# A nanobody's interface with a ParE-like toxin

The target was the ParE-like toxin of a type II ParDE toxin-antitoxin system from Bacteroidota.

Target sequence: MIVFDFELNYFEEVERDIDEAKLWYYEQSPDTDLEERFAKAIKEIILKIQKNPFIYSPIFKNIRIAHPKIFPYGVHFYIEEDIKQITIVAILHNKQDRTKLKKRL

Starting nanobody, numbered sequentially along the chain: QLQLVETGGGLVKPGGSLRLSCVVSGFTSGNNNLAWVRQAPGKELEWVSDIDRIIDMTYYADSVKGRFTISTDNAKNTLYLQMSSLKPEDTAVYYCARGHGGNIERYKYWGQGTQVTVSS

Backbone model:
């Protein structure tokens, strides 16, 4: 049985965030694996967040951001330490303004 | 309202196979993990497997690794558990639930269960 220190939770909009970015990368390079590489990068950074979420300092209220190395996106999350839960709230392109994030919060 | 309905249970001989389905209906929340949890006669609930649909990660209890496969068909909002090489010890009521990992006391949404009986 796998037991993690912190449990992942996701805002429902996060699935849409990922799908929109995947579609954009597919449309830019349909003959390449760029869409798949994006999905893998998101998986990897989310797993890093889960293993050590506190290395990412809060930058806006209690929201923290982690960045995959290759792709210009930020994974936005907050921590509820008392219940050991990490909530992913948004995965947004670095050039998107905070309006989208603020509407979710 | 989120609802989970399991089907596909039944009687099967040892070594056989069975596929469980869980149809998910209603509004989805921010937790996208879907899980299978089972309860054998006279025993406590035991986490079996779950999938994180966001990052396509699957997780299995050691007792079922290599024999069970969890998957989803997102177009049909359906979670599956493909069970093979079944043993009498797999006899249980199998529940579909929303949650991740062995802290099953924190799971909020549960189906009513489907019976799997592995017997000669």
């Amino acid at each position: 049985m796998i037991v993690f220190d912190f449990e992942l939770n996701y805002f429902e909009e996060v699935e849409r965030d990922i799908d929109e970015a995947k579609l954009w990368y597919y449309e830019q390079s349909p003959d390449t694996d760029l869409e798949e590489r994006f999905a893998k990068a998101i998986k990897e950074i989310i797993l890093k967040i889960q293993k050590n979420p506190f290395i990412y300092s809060p930058i806006f209220k209690n929201i923290r951001i982690a960045h995959p190395k290759i792709f210009p996106y930020g994974v936005h999350f907050y921590i509820e330490e008392d219940i050991k839960q990490i909530t992913i709230v948004a995965i947004l392109h670095n050039k998107q303004d905070r309006t989208k994030l603020k509407k979710r919060l | 309202q989120l609802q989970l309905v399991e089907t596909g249970g039944g009687l099967v001989k040892p070594g056989g196979s069975l596929r469980l389905s869980c149809v998910v209906s209603g509004f989805t929340s921010g937790n996208n993990n879907l899980a299978w949890v089972r309860q054998a006669p006279g025993k406590e609930l035991e986490w079996v497997s779950d999938i994180d649909r966001i990052i396509d990660m699957t997780y299995y209890a050691d007792s079922v690794k290599g024999r069970f496969t969890i998957s989803t068909d997102n177009a049909k909002n359906t979670l599956y558990l493909q069970m093979s090489s079944l043993k009498p010890e797999d006899t249980a009521v199998y529940y579909c639930a929303r949650g991740h990992g062995g802290n099953i006391e924190r799971y909020k949404y549960w189906g009513q269960g489907t019976q799997v009986t592995v017997s000669s």

All structures and binding outcomes described here were computed rather than measured.

## CDR2 and CDR3 along the target's strand

The first candidate changed the binder's Asp52 to Leu, in CDR2, and was predicted to bind far worse than the start, which remained the baseline. Asp52 had rested against target Tyr10 and hydrogen-bonded to it. Leucine has a similar shape but cannot make that bond, which may explain why no reliable binding pose emerged.

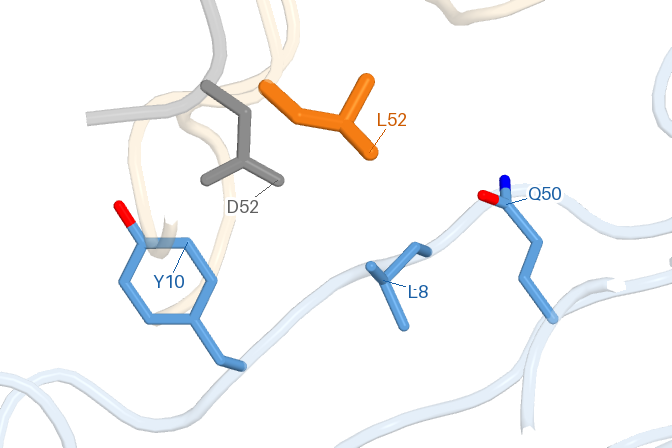
Asp52 to Leu near target Leu8, Tyr10 and Gln50, with the old side chain gray, the new one orange and target residues blue. Each close-up shows one of several predicted models, with close polar atoms joined by dashes; a bond that most other predictions lack is treated as absent in the text.

Arg106 to Thr, in the binder's CDR3, had a negative predicted effect and was dropped. The arginine had formed a salt bridge with target Glu7. Short, neutral threonine cannot supply that pairing, a plausible reason why the nanobody's placement became uncertain.

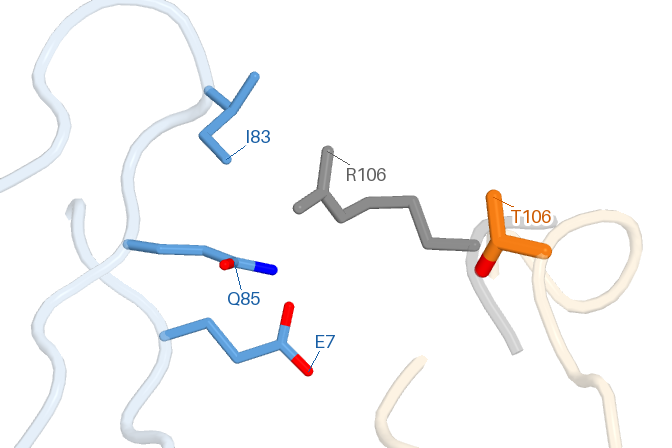
Arg106 to Thr, with target Glu7, Ile83 and Gln85.

The next candidate combined Ser29 to Ala in CDR1 with Asp52 to Val, and the calculation strongly disfavored it. Ser29 had only grazed target Glu12, whereas valine removed the group that bonded to target Tyr10. The latter seemed the likelier reason that no dependable pose was found, though the pair could not be separated. Neither was kept.

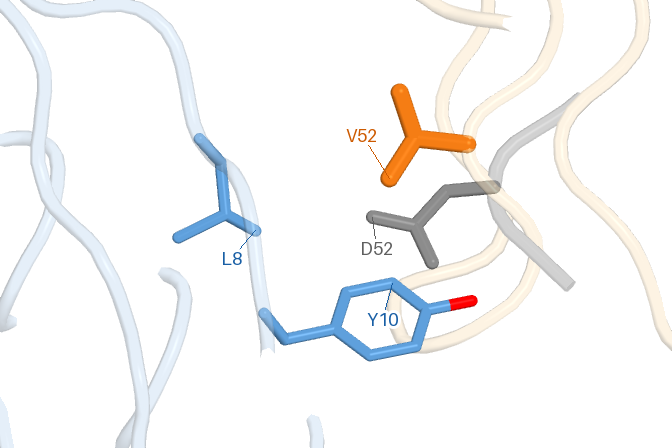
Asp52 to Val, with target Leu8 and Tyr10.

## CDR2 between helix and strand

With Met57 to Asp, in CDR2, the nanobody was expected to be a stronger binder, and this became the baseline. Methionine had made no consistent contact. Aspartate lay against Lys43 and Leu47 on a target helix and formed a salt bridge with the lysine, a charge match that probably helped seat the loop. Hydrogen bonds also appeared from binder Asn31 to target Glu7 and from the backbone of binder Asp56 to target Lys43.

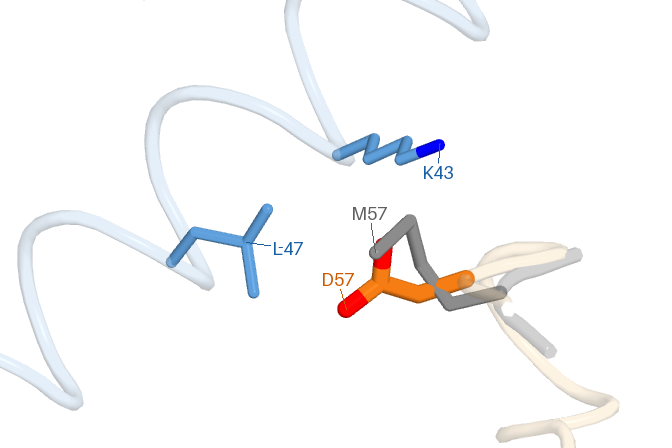
Met57 to Asp, with target Lys43 and Leu47.

Asp52 to Pro, made on this baseline, had a large negative predicted effect and was discarded. The complex could no longer be modelled with confidence. Proline lacks the carboxylate that bonded to target Tyr10, and its ring may also have distorted CDR2.

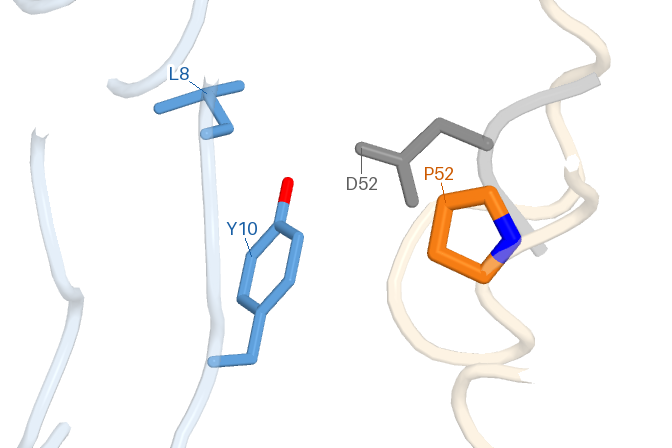
Asp52 to Pro, with target Leu8 and Tyr10.

## Position 33 and the charges of CDR2

Asn33 to Glu, in the binder's CDR1, was strongly disfavored and was not retained. Asn33 had no stable contact, and glutamate only brushed target Leu8. Binder Ser29 settled against target Glu12, but Asn31 lost its hydrogen bond to target Glu7. An added negative charge may have been unwelcome near this acidic stretch, although the contacts hardly explained so large an effect.

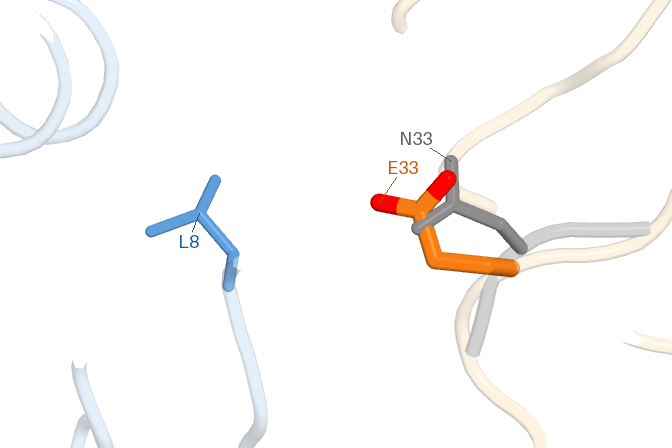
Asn33 to Glu, with target Leu8.

A candidate pairing Asn33 to Arg with Asp57 to Glu was predicted to bind worse, so the baseline stood. Arg33 reached target Tyr10 and hydrogen-bonded to the backbone of target Leu8, while the longer Glu57 lost hold of target Lys43 and Leu47. The nanobody shifted, gaining contacts with target Glu15 and Ile18 but losing the hydrogen bonds from its Gly30 and Asn31 to the target strand. This result alone could not assign the cost to either replacement.

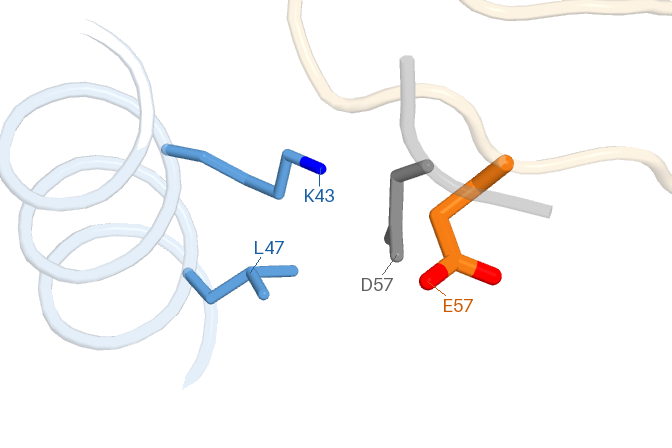
Asp57 to Glu, with target Lys43 and Leu47.

Arg53 to Ala, in CDR2, was expected to give a weaker binder and was set aside. Arginine had made a salt bridge with Glu15 on a target helix. Alanine, with neither the reach nor the charge, made no lasting contact, suggesting that the bridge contributed.

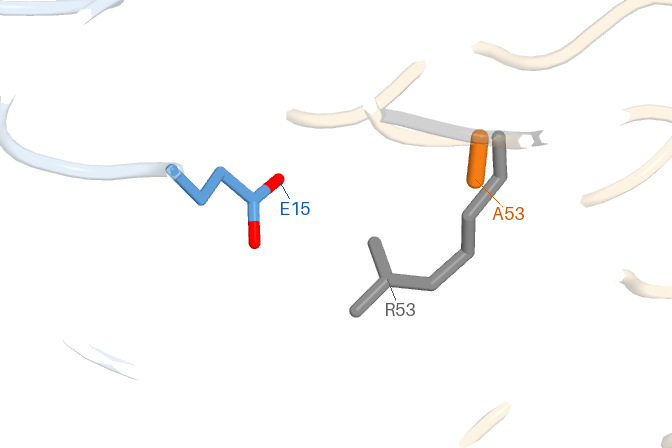
Arg53 to Ala, with target Glu15.

## CDR1 and the edge of CDR2

Ser29 to Arg left predicted binding about the same and was not adopted. In this baseline, the CDR1 serine hydrogen-bonded to the backbone of target Glu12, whereas arginine merely skimmed that residue. The bond therefore seemed dispensable.

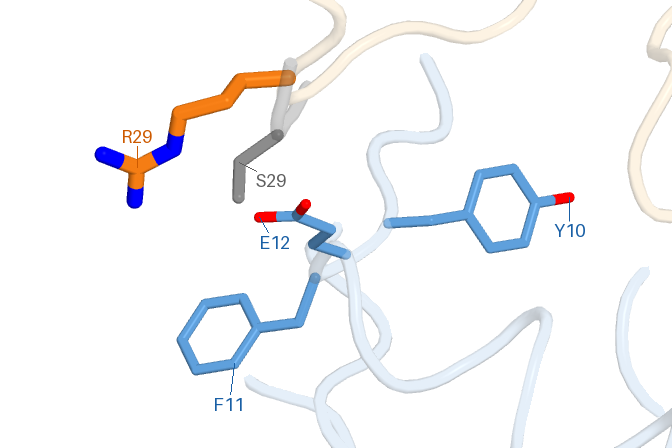
Ser29 to Arg, with target Tyr10, Phe11 and Glu12.

Next door in CDR1, Thr28 to Val was essentially neutral in the calculation, and the baseline kept threonine. Neither residue engaged the target steadily, so exchanging a hydroxyl for a methyl group presumably had little to disturb.

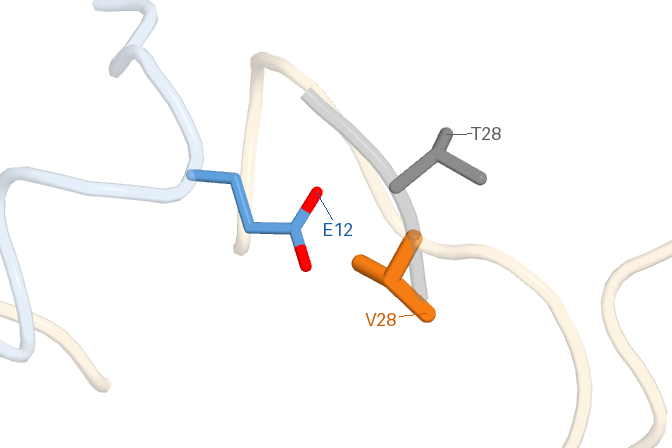
Thr28 to Val, with target Glu12.

For Asp56 to Gln, in CDR2, the predicted effect was negative, and aspartate stayed. Its backbone had hydrogen-bonded to target Lys43, which glutamine scarcely reached. Binder Tyr59 also lost contact with target Phe4, although Ser29 met target Phe11. Because the lost bond came from the backbone, the aspartate side chain may have helped indirectly by shaping the loop.

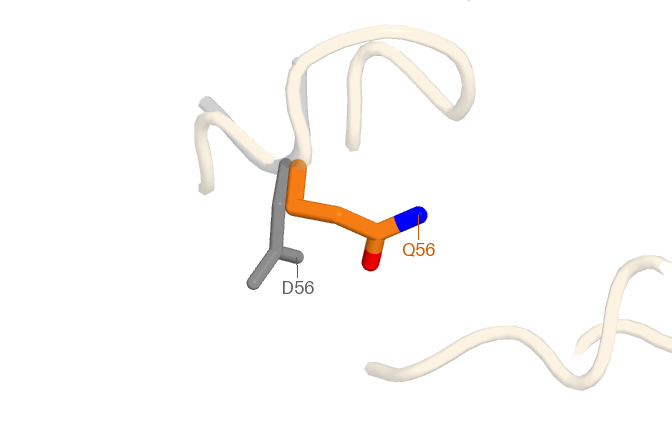
Asp56 to Gln, with no target residue close enough to be drawn.

Asn31 to Leu in CDR1, together with Asp52 to Leu, was predicted to bind far worse, and both were dropped. Asn31 had hydrogen-bonded to target Glu7 and, through its backbone, to target Asn9, while Asp52 had held target Tyr10. No trustworthy pose remained. Leu52 alone had done the same to the starting design, so little could be concluded about position 31.

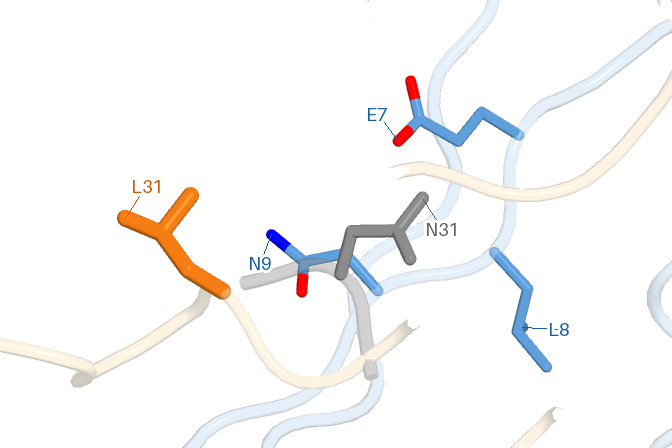
Asn31 to Leu, with target Glu7, Leu8 and Asn9.

Asn33 to Arg, this time alone, was favored by the calculation and joined Asp57 in the baseline. Where asparagine had lacked a steady partner, the long arginine side chain lay against target Phe4, a pairing that often suits aromatic rings. Binder Asn32 met target Tyr10, and binder Asn74 and His100 gained hydrogen bonds to target Glu15 and the backbone of target Ile2, respectively.

These gains apparently outweighed the loss of the Asp57 salt bridge and of Asn31's hydrogen bonds. The result also implicated Glu57 in the earlier pairing with Arg33, suggesting that length mattered at position 57 even when charge was preserved.

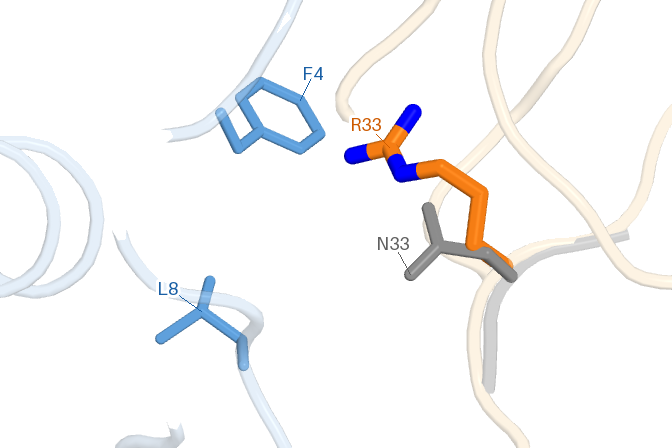
Asn33 to Arg, with target Phe4 and Leu8.

## The tip of CDR2 and the surrounding loops

Ile54 to Leu and Asp57 to Phe, both in CDR2, together had a large negative predicted effect and were not carried forward. Leu54 kept isoleucine's contacts with target Tyr10 and Glu15 and added Ile18, while Phe57 kept target Leu47 but lost Lys43. The nanobody moved, forming some new contacts but breaking the Arg53 salt bridge and parting Arg33 from target Phe4. The altered shapes may have fitted the original pose poorly, but neither replacement was tested alone.

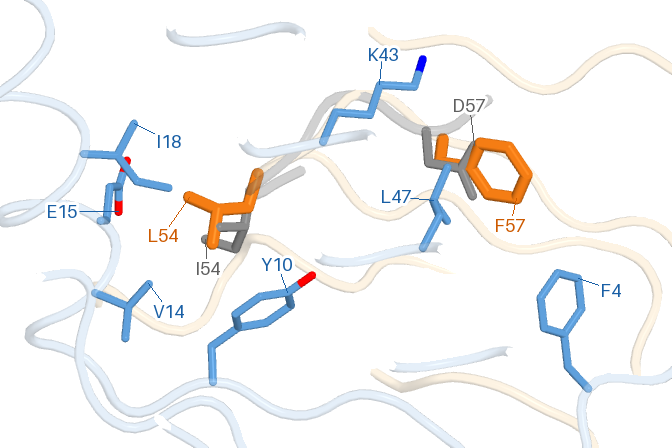
Ile54 to Leu and Asp57 to Phe, with target residues including Tyr10, Glu15, Ile18, Lys43 and Leu47.

The candidate with Asp52 to Ile and, in CDR3, Gly102 to Val was expected to be a much weaker binder, leaving the baseline unchanged. Gly102 had made only glancing contact with target Met1, and the new complex had no convincing pose. Losing the bond from Asp52 to target Tyr10 fitted the earlier pattern, though a cost from Val102 could not be excluded.

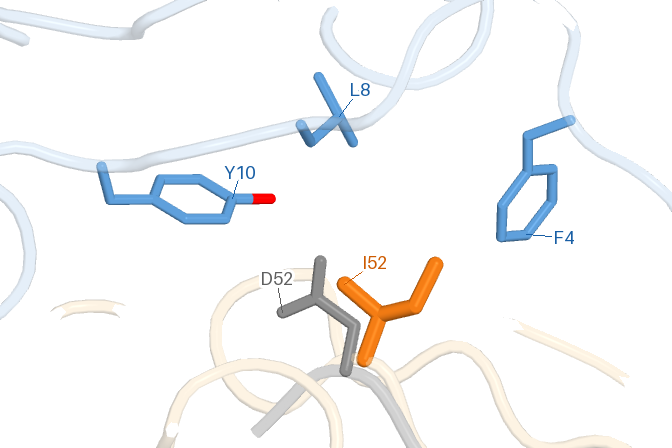
Asp52 to Ile, laid onto the baseline's pose, with target Phe4, Leu8 and Tyr10.

With Thr28 to Arg in CDR1 and Asn103 to Asp in CDR3, the nanobody was predicted to bind better, and both entered the baseline. Neither position had a persistent target contact before or after. The contacts thus did not explain the gain, and neither replacement could be credited individually.

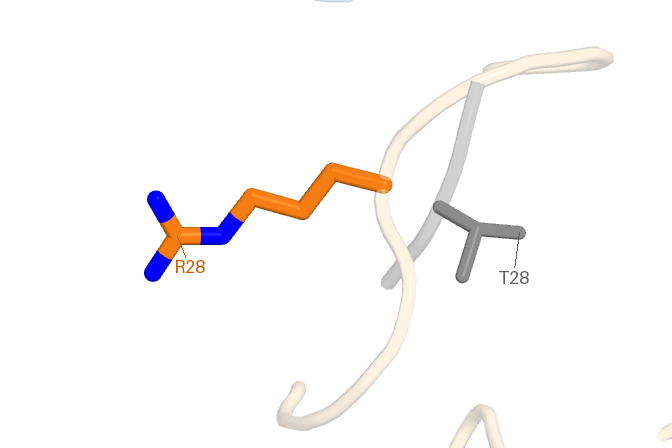
Thr28 to Arg, with no target residue close enough to be drawn.

Ile55 to Gln, in CDR2, was strongly disfavored and was not kept. Isoleucine had nestled against target Lys43, Ile46 and Leu47. Glutamine hydrogen-bonded to the Lys43 backbone but lost Ile46. In the shifted pose, binder Arg28 engaged target Phe11, Glu12 and Glu13, while Asp52 lost target Tyr10 and Arg33 lost target Phe4. A polar amide probably suited this largely nonpolar patch too poorly to hold the loop in place.

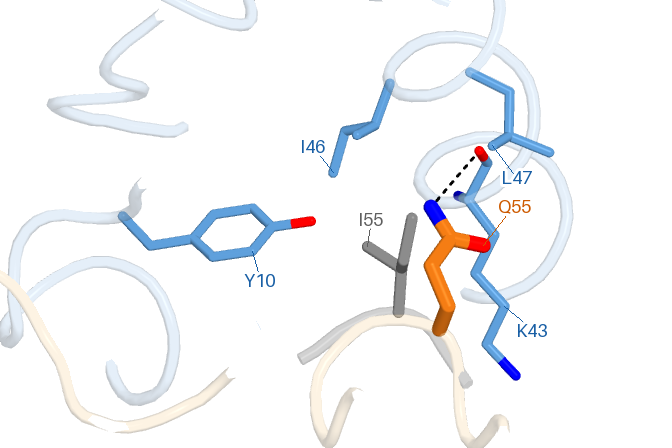
Ile55 to Gln, with target Tyr10, Lys43, Ile46 and Leu47.

## The interface as a whole

The best design carried Thr28 to Arg, Asn33 to Arg, Met57 to Asp and Asn103 to Asp. It was predicted to bind far better than the start, with a confidently modelled interface.

Final sequence: QLQLVETGGGLVKPGGSLRLSCVVSGFRSGNNRLAWVRQAPGKELEWVSDIDRIIDDTYYADSVKGRFTISTDNAKNTLYLQMSSLKPEDTAVYYCARGHGGDIERYKYWGQGTQVTVSS

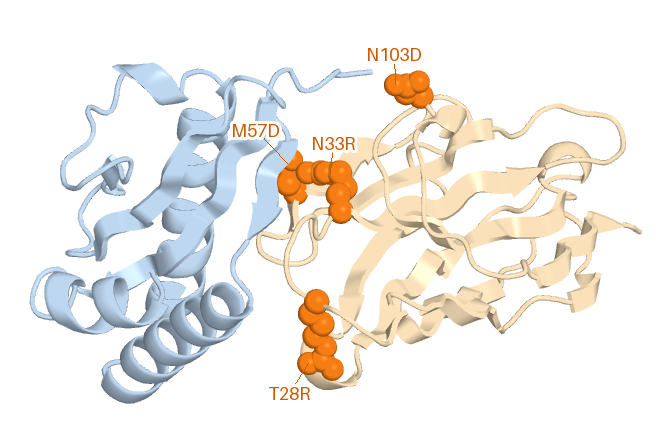
The final complex, with the target pale blue, the binder pale orange and side chains that differ from the start as orange spheres.

The predictions favored a binder anchored through CDR2, with Asp52 hydrogen-bonding to target Tyr10, positive Arg53 pairing with target Glu15, and hydrophobic Ile55 lying against target Lys43, Ile46 and Leu47. Short aspartates were preferred at binder positions 56 and 57, beside that same helix. In CDR1, arginine at position 33 was favored against target Phe4, while the backbones of Gly30 and Asn31 bonded to the target strand in the final model. Arginine was preferred to threonine at binder position 106, and Arg28 and Asp103 were supported only as a pair.

The calculations argued most consistently against nonpolar replacements of Asp52. They also disfavored glutamate at binder position 33, glutamine at 55 or 56, and the combinations that enlarged residue 57. Every candidate that shifted the pose gained new contacts yet was predicted to bind worse, so the favored designs were those that added to the interface while leaving CDR2 seated between the target's strand and helices.